Q: How does a binder grip a site where small hydrophobic patches lie among exposed backbone groups and charged side chains? That is the problem for a nanobody against this RNA methyltransferase from Gammaproteobacteria.

Target: MTQPEGFSCIGLINPKSPENVGAIMRAAGCYGVASVFYTGTRYDRAKQFVTDTKRVSDHIPLIGVERLQDVLPLGCVPVAVEMVEGAVELPRYRHPRRAFYIFGSEDEQLAKTREIREWCRDVVYIPTIGCMNLAASVNVVLYDRLAKGNRMQE

Starting nanobody: AVQLQASGGGFVQPGGSLRLSCAASGFTGRIIYMGWFRQAPGKEREFVSYINSASGRTYYEDSVKGRFTISRDNSKNTVYLQMNSLRAEDTATYYCAAEILSSSRRPLKEYWGQGTQVTVSS

In silico complex, binder last:
């Protein structure tokens, strides 16, 4: 199996569902994501009522932090995934070789997270007819990155 | 105080090998990433290789992939960069870097070693 080119990590704004976070961690393992960071307290409260969510994606760090801006890895480009004015549609987007992908919450208004979106260099959206589940959106972005491996932006 | 002590640089002919090491000490919290960047004269510092401290997963810049190998010794907070098939283009000062998270309320902080010179010349 060819190892994916480049470096990626994921930031989740105030996620709620342990089921979604678990699915995201499984995706992280499949695509070679380095770490997953999240903000807020909803997931922390909810996870105390379920078994360990890290079994599926062994050794990928899942780390709660106060602000995603504080944990941008060296040389990574922050990329927001949100349907807003000016966003680039995913099929036409060239992924950075080192990317920090930032996803909003399940019930979400990324509008409350305007500061984070304005901090990101790039904003992309998945051009679908209907709304997509958070964990599904992560998988689509990561697979699109994998499929485009030889056309990444430096 | 946090210290990253790097060593192993030197002069080598094209096609040769060198092994760099870097030991981290004096920190609190978790090392998230540790690895190497390099800077040639007149150029910006560039990423070379990282290792995720929890997973052991490794990452490489395209131009060094297949020639350089990063590894770590978990017991010593030390990373190694084995550099094989060296080329003139690899000539640079190599900097060890660590990204450390002391708590969820503080930024991920970057720390740098002093640098070690690698020169590849016939």
């Amino acid at each position: 199996m060819t190892q994916p080119e480049g470096f990626s990590c994921i930031g989740l704004i105030n996620p709620k569902s342990p089921e979604n976070v678990g699915a995201i961690m499984r995706a992280a393992g499949c695509y070679g994501v380095a770490s997953v960071f999240y903000t807020g307290t909803r997931y922390d409260r909810a996870k105390q009522f379920v078994t360990d969510t890290k079994r599926v994606s062994d050794h990928i760090p899942l780390i709660g932090v106060e602000r995603l801006q504080d944990v941008l890895p060296l040389g990574c480009v922050p990329v927001a995934v949100e349907m807003v004015e000016g966003a680039v549609e995913l099929p036409r987007y060239r992924h950075p070789r080192r990317a920090f992908y930032i996803f909003g919450s399940e019930d979400e208004q990324l509008a409350k997270t305007r500061e984070i979106r304005e901090w990101c260099r790039d904003v992309v959206y998945i051009p679908t007819i209907g709304c997509m589940n958070l964990a599904a959106s992560v998988n689509v972005v990561l697979y699109d990155r994998l499929a485009k491996g030889n056309r990444m932006q430096e | 105080a946090v210290q990253l002590q790097a060593s192993g640089g030197g002069f080598v002919q094209p096609g040769g090998s060198l092994r760099l090491s870097c030991a981290a000490s004096g920190f609190t919290g978790r090392i998230i990433y540790m690895g190497w960047f390099r800077q040639a004269p007149g150029k910006e510092r560039e990423f070379v290789s990282y290792i995720n401290s929890a997973s052991g997963r490794t990452y490489y810049e395209d131009s060094v992939k297949g020639r350089f190998t990063i590894s770590r010794d978990n017991s010593k907070n030390t990373v190694y960069l084995q550099m094989n098939s060296l080329r003139a283009e690899d000539t640079a000062t190599y900097y060890c870097a660590a990204e450390i998270l002391s708590s969820s309320r503080r930024p991920l902080k970057e720390y740098w070693g002093q640098g070690t010179q690698v020169t590849v010349s016939s």

A: It has to cover the patches without stranding the polar groups. All structures and outcomes here are computed, not measured. Numbering runs sequentially along each chain, not by an antibody scheme.

Q: Call the best design so far the parent sequence. What do the binder swaps A54M and L108H do?

A: A54 in CDR2 touches target P61, while L108 in CDR3 touches target V71 and pairs backbones with target D70. The variant is disfavored by the calculation. No reliable pose emerges, and either swap could be responsible.

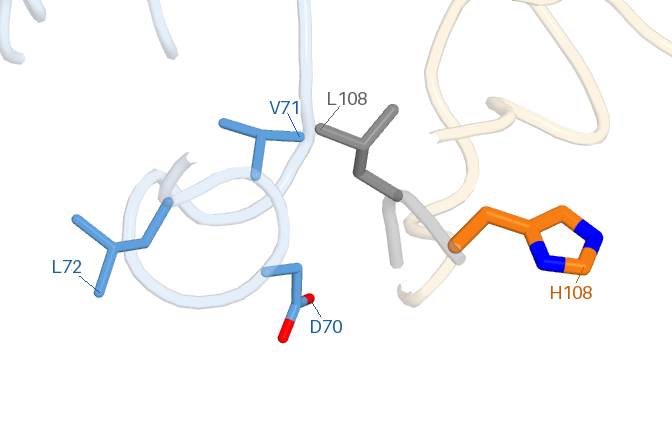
L108H beside target D70, V71 and L72, with the old side chain gray, the new one orange and the target blue. These views use one predicted model apiece and draw its polar contacts as dashes; some don't hold up in repeat predictions, and the text doesn't count them.

Q: What about Y59M with L108F?

A: Y59 in CDR2 lies against target F7 and A34 and hydrogen-bonds to the target's G32 backbone; L108 meets target V71. The pair is predicted to impair binding. Its contacts are uncertain, though methionine lacks tyrosine's ring and hydroxyl.

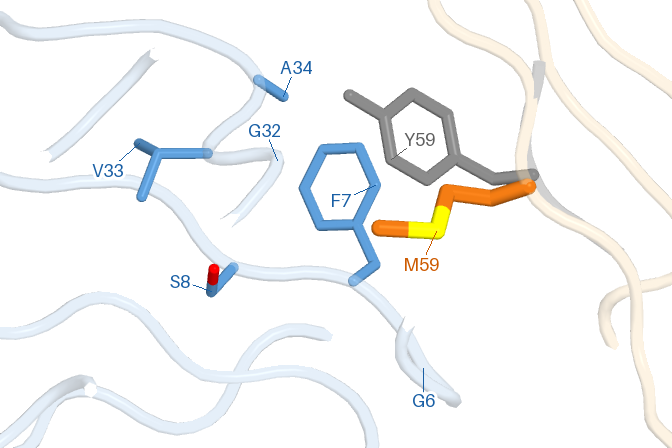
Y59M overlaid on the parent pose, near target F7, G32 and A34.

Q: And L101K?

A: L101 in CDR3 grazes target I63, V65 and V71. Lysine is predicted to diminish binding. Its placement is unclear, but a charge probably suits those hydrophobic neighbors poorly.

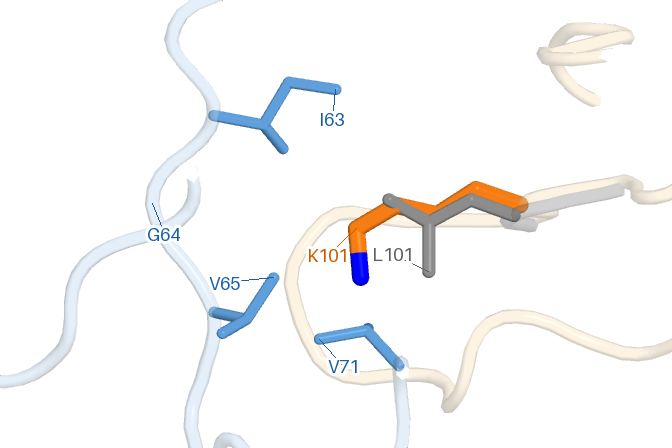
L101K overlaid on the parent pose, near target I63, V65 and V71.

Q: How do S55T and L108W fare?

A: S55 in CDR2 rests on target H59, and L108 on target V71. The calculation disfavors this variant and cannot place it confidently. Added bulk at either position may be the cause.

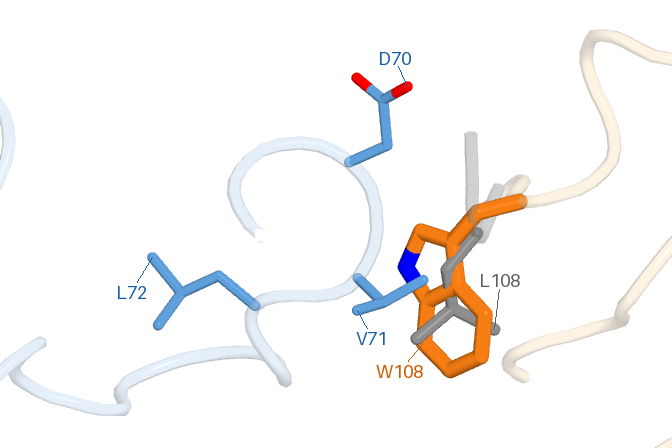
L108W overlaid on the parent pose, near target D70, V71 and L72.

Q: And S55V with L108F?

A: The same contacts, with target H59 and V71, are involved. Binding is predicted to diminish, with no dependable structure. Both variants containing L108F lose, but neither isolates it.

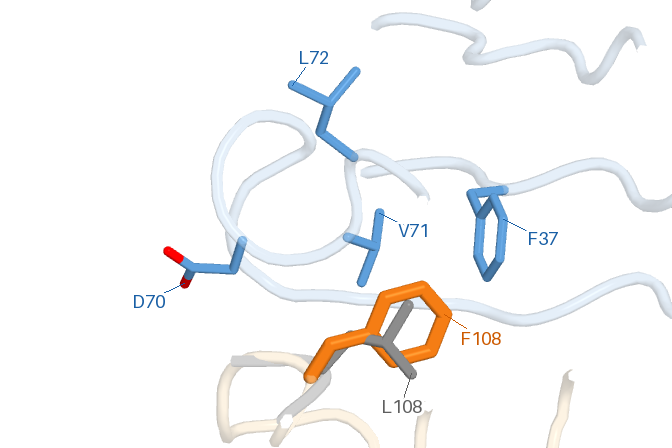
L108F beside target F37, D70 and V71.

Q: What does R30W do?

A: R30 in CDR1 leans on target I63. The swap is predicted to impair binding. The geometry is unresolved, but a rigid indole may not fit where flexible arginine does.

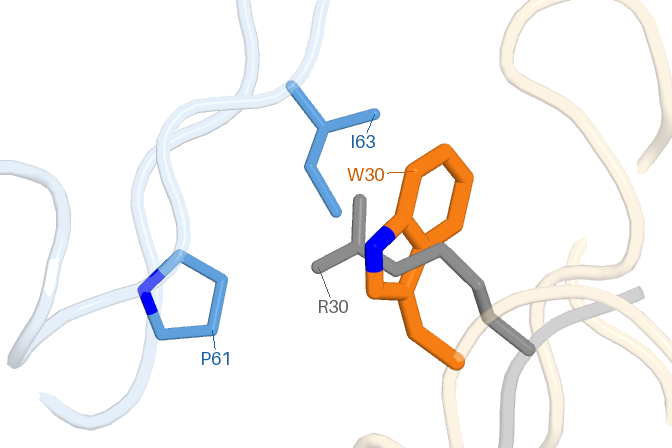
R30W beside target P61 and I63.

Q: What about Y59T?

A: This replaces the tyrosine spanning target F7, A34 and G32, and is disfavored by the calculation. No trustworthy pose results; threonine is probably too short to make the same contacts.

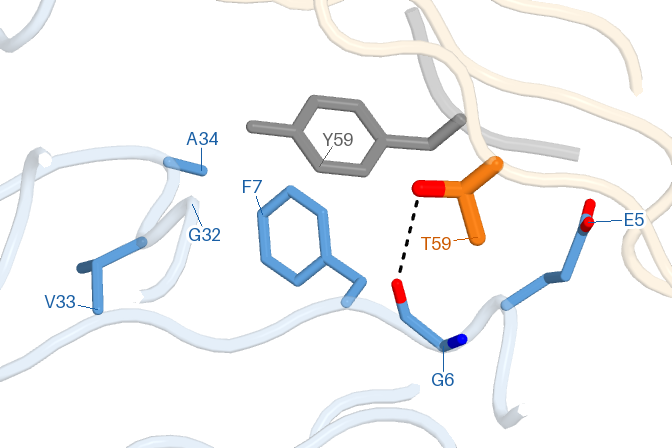
Y59T beside target F7, G32 and A34.

Q: And Y33E with Y59S?

A: Y33 in CDR1 touches target F7, A34 and P73 and hydrogen-bonds to target S35; Y59 shares the first two partners. Together the swaps are predicted to diminish binding. The interface is undefined, but losing both rings plausibly uncovers a hydrophobic patch.

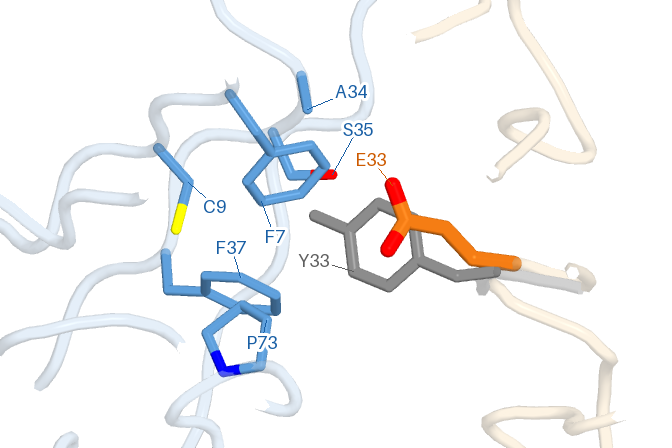
Y33E overlaid on the parent pose, near target F7, A34, S35 and P73.

Q: How does L108Y fare alone?

A: The leucine sits against target V71, beside its backbone bond to target D70. The calculation disfavors tyrosine and settles on no clear pose. This isolated swap suggests that a ring fits poorly next to the paired backbones.

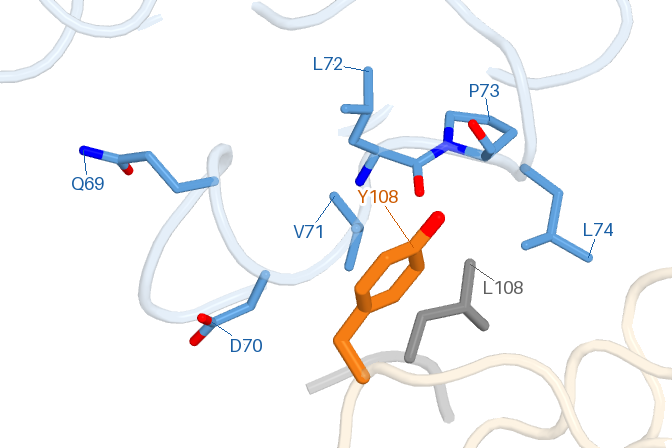
L108Y overlaid on the parent pose, near target D70, V71 and L72.

Q: And A54H?

A: Alanine's methyl group meets target P61. Histidine is predicted to impair binding. Its contacts are unknown, but crowding would fit both this result and the variant containing A54M.

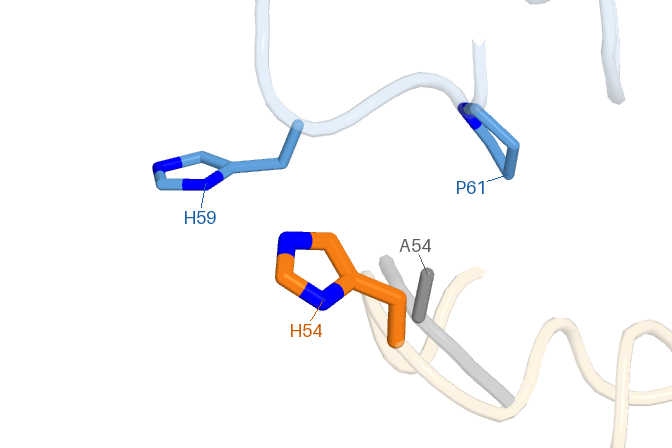
A54H beside target H59 and P61.

Q: What about Y50W with S55D?

A: Y50 in CDR2 brushes target F7, L74 and R98, and S55 touches target H59. The variant is disfavored by the calculation, so the start remains the parent sequence. Without a credible pose, extra bulk and extra charge are both possible causes.

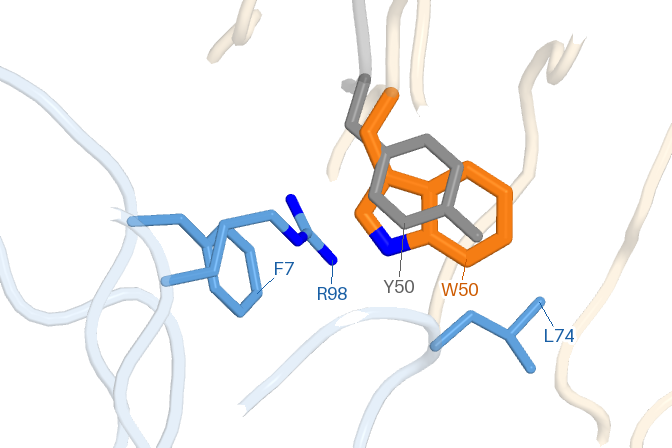
Y50W beside target F7, L74 and R98.

Q: What do I32L and L101I do?

A: I32 in CDR1 only skims target S35 and I63, as L101 does target I63, V65 and V71. The pair is predicted to boost binding greatly and joins the parent sequence.

L32 now packs against target F37 and I63, and I101 also meets that I63. Elsewhere, binder K65 forms a salt bridge with target E5, while binder R105 forms one with target D44 and hydrogen-bonds to the target's G40 backbone. Binder N52 loses contact with target P61, and binder S104 loses its backbone bond to target E66.

Both swaps merely move a side-chain branch, so better shape matching probably lets the loops settle differently. Neither can be credited alone.

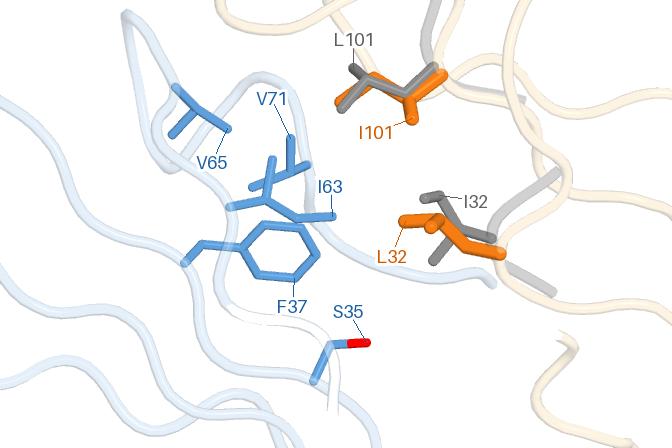
I32L and L101I beside target S35, F37, I63, V65 and V71.

Q: On that parent sequence, what about E99I with L108N?

A: E99 in CDR3 lies along target P73 and L74 and hydrogen-bonds to the latter's backbone; L108 covers target V71. The swaps are predicted to impair binding severely, leaving no reliable pose. Isoleucine's side chain cannot hydrogen-bond, and asparagine offers less hydrophobic surface, so both may contribute.

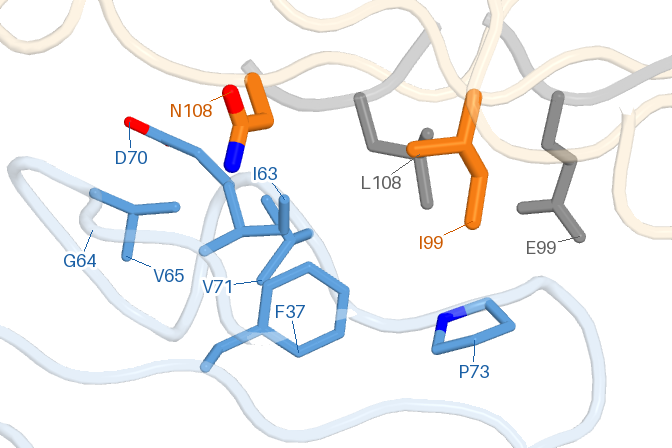
L108N and E99I beside target D70, V71 and P73.

Q: And E99V alone?

A: This changes only the glutamate at target P73 and L74. The calculation strongly disfavors it. No new contacts can be trusted, but both variants at this position suggest that the hydrogen bond matters more than added hydrophobicity.

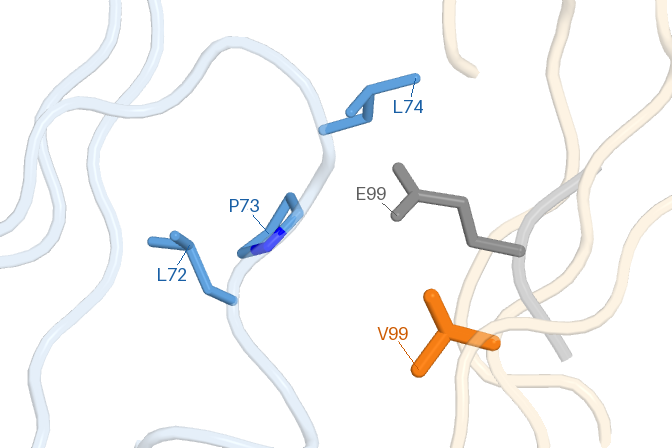
E99V beside target L72, P73 and L74.

Q: What does A97L do?

A: A97, at the base of CDR3, scarcely reaches target L74. Leucine is predicted to diminish binding. It makes no firmer contact, while binder F47 loses target R98 and binder E110 loses target L74. The bulk may displace its neighbors.

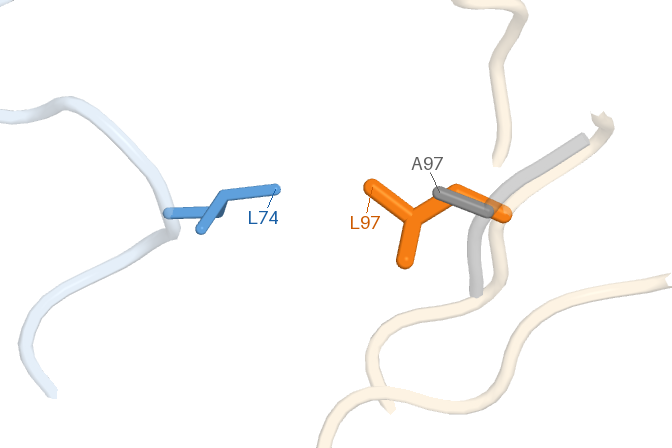
A97L beside target L74.

Q: How does N52V fare?

A: N52 in CDR2 hydrogen-bonds to the target's A34 backbone. Valine is predicted to improve binding and is carried forward. It packs against target A34 and P61, although binder A54 leaves that proline. Binder Y59 now bonds to the A34 backbone, so the design seems to gain hydrophobic contact while keeping a polar partner there.

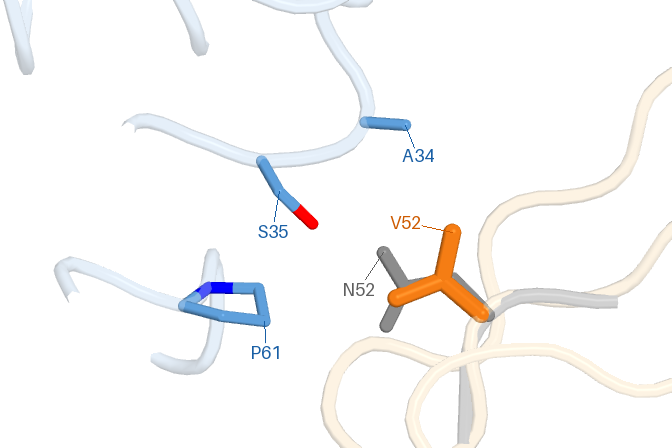
N52V beside target A34, S35 and P61.

Q: And R57D with T58S?

A: In CDR2, R57 rests against target G32, and T58 lightly contacts target Q3. The pair is disfavored by the calculation and is not kept. D57 only grazes target G32, and S58 has no lasting contact. Binder Y50 gains packing on target R98, but binder S55 loses target H59, and binder Y59 loses both its packing and its hydrogen bond at target A34. The loop probably shifts, through either swap or both.

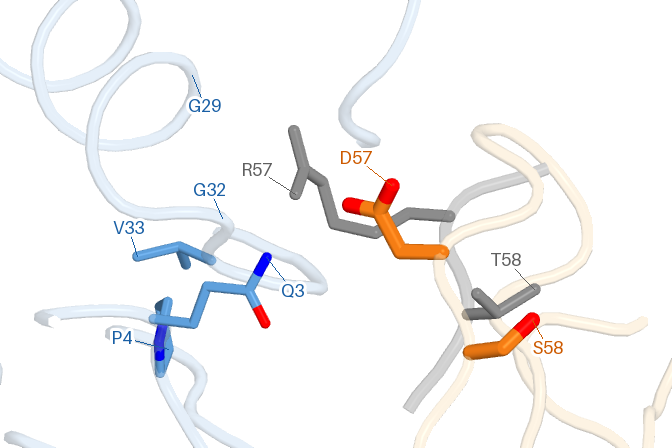
R57D and T58S beside target Q3, G32 and V33.

Q: Which design ranks highest overall?

A: The one carrying I32L, N52V and L101I, which is predicted to bind far better than the start.

Its sequence: AVQLQASGGGFVQPGGSLRLSCAASGFTGRILYMGWFRQAPGKEREFVSYIVSASGRTYYEDSVKGRFTISRDNSKNTVYLQMNSLRAEDTATYYCAAEIISSSRRPLKEYWGQGTQVTVSS

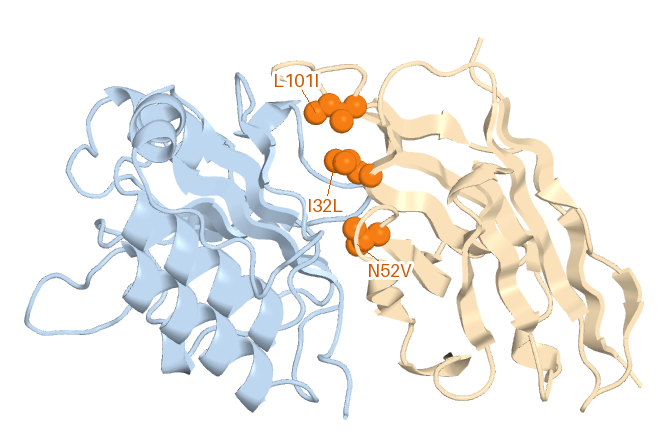
The final complex, with the target pale blue, the binder pale orange and side chains that differ from the start as orange spheres.

Q: What does this target want from a binder?

A: The predictions favor aliphatic side chains of matching shape: L32 and I101 together around target I63, V52 on target A34 and P61, and L108 on target V71. They favor keeping residues that both pack and hydrogen-bond, namely Y33 and Y59 around target F7, and especially E99 at target L74. In the modelled complex, binder F37, E110 and W112 also cover that leucine, while binder D62, K65 and R105 form salt bridges with target R97, E5 and D44, respectively.

They disfavor extra bulk at binder positions 30, 54, 97 and 108, lysine at 101, a short side chain at 59, and a purely hydrophobic one at 99.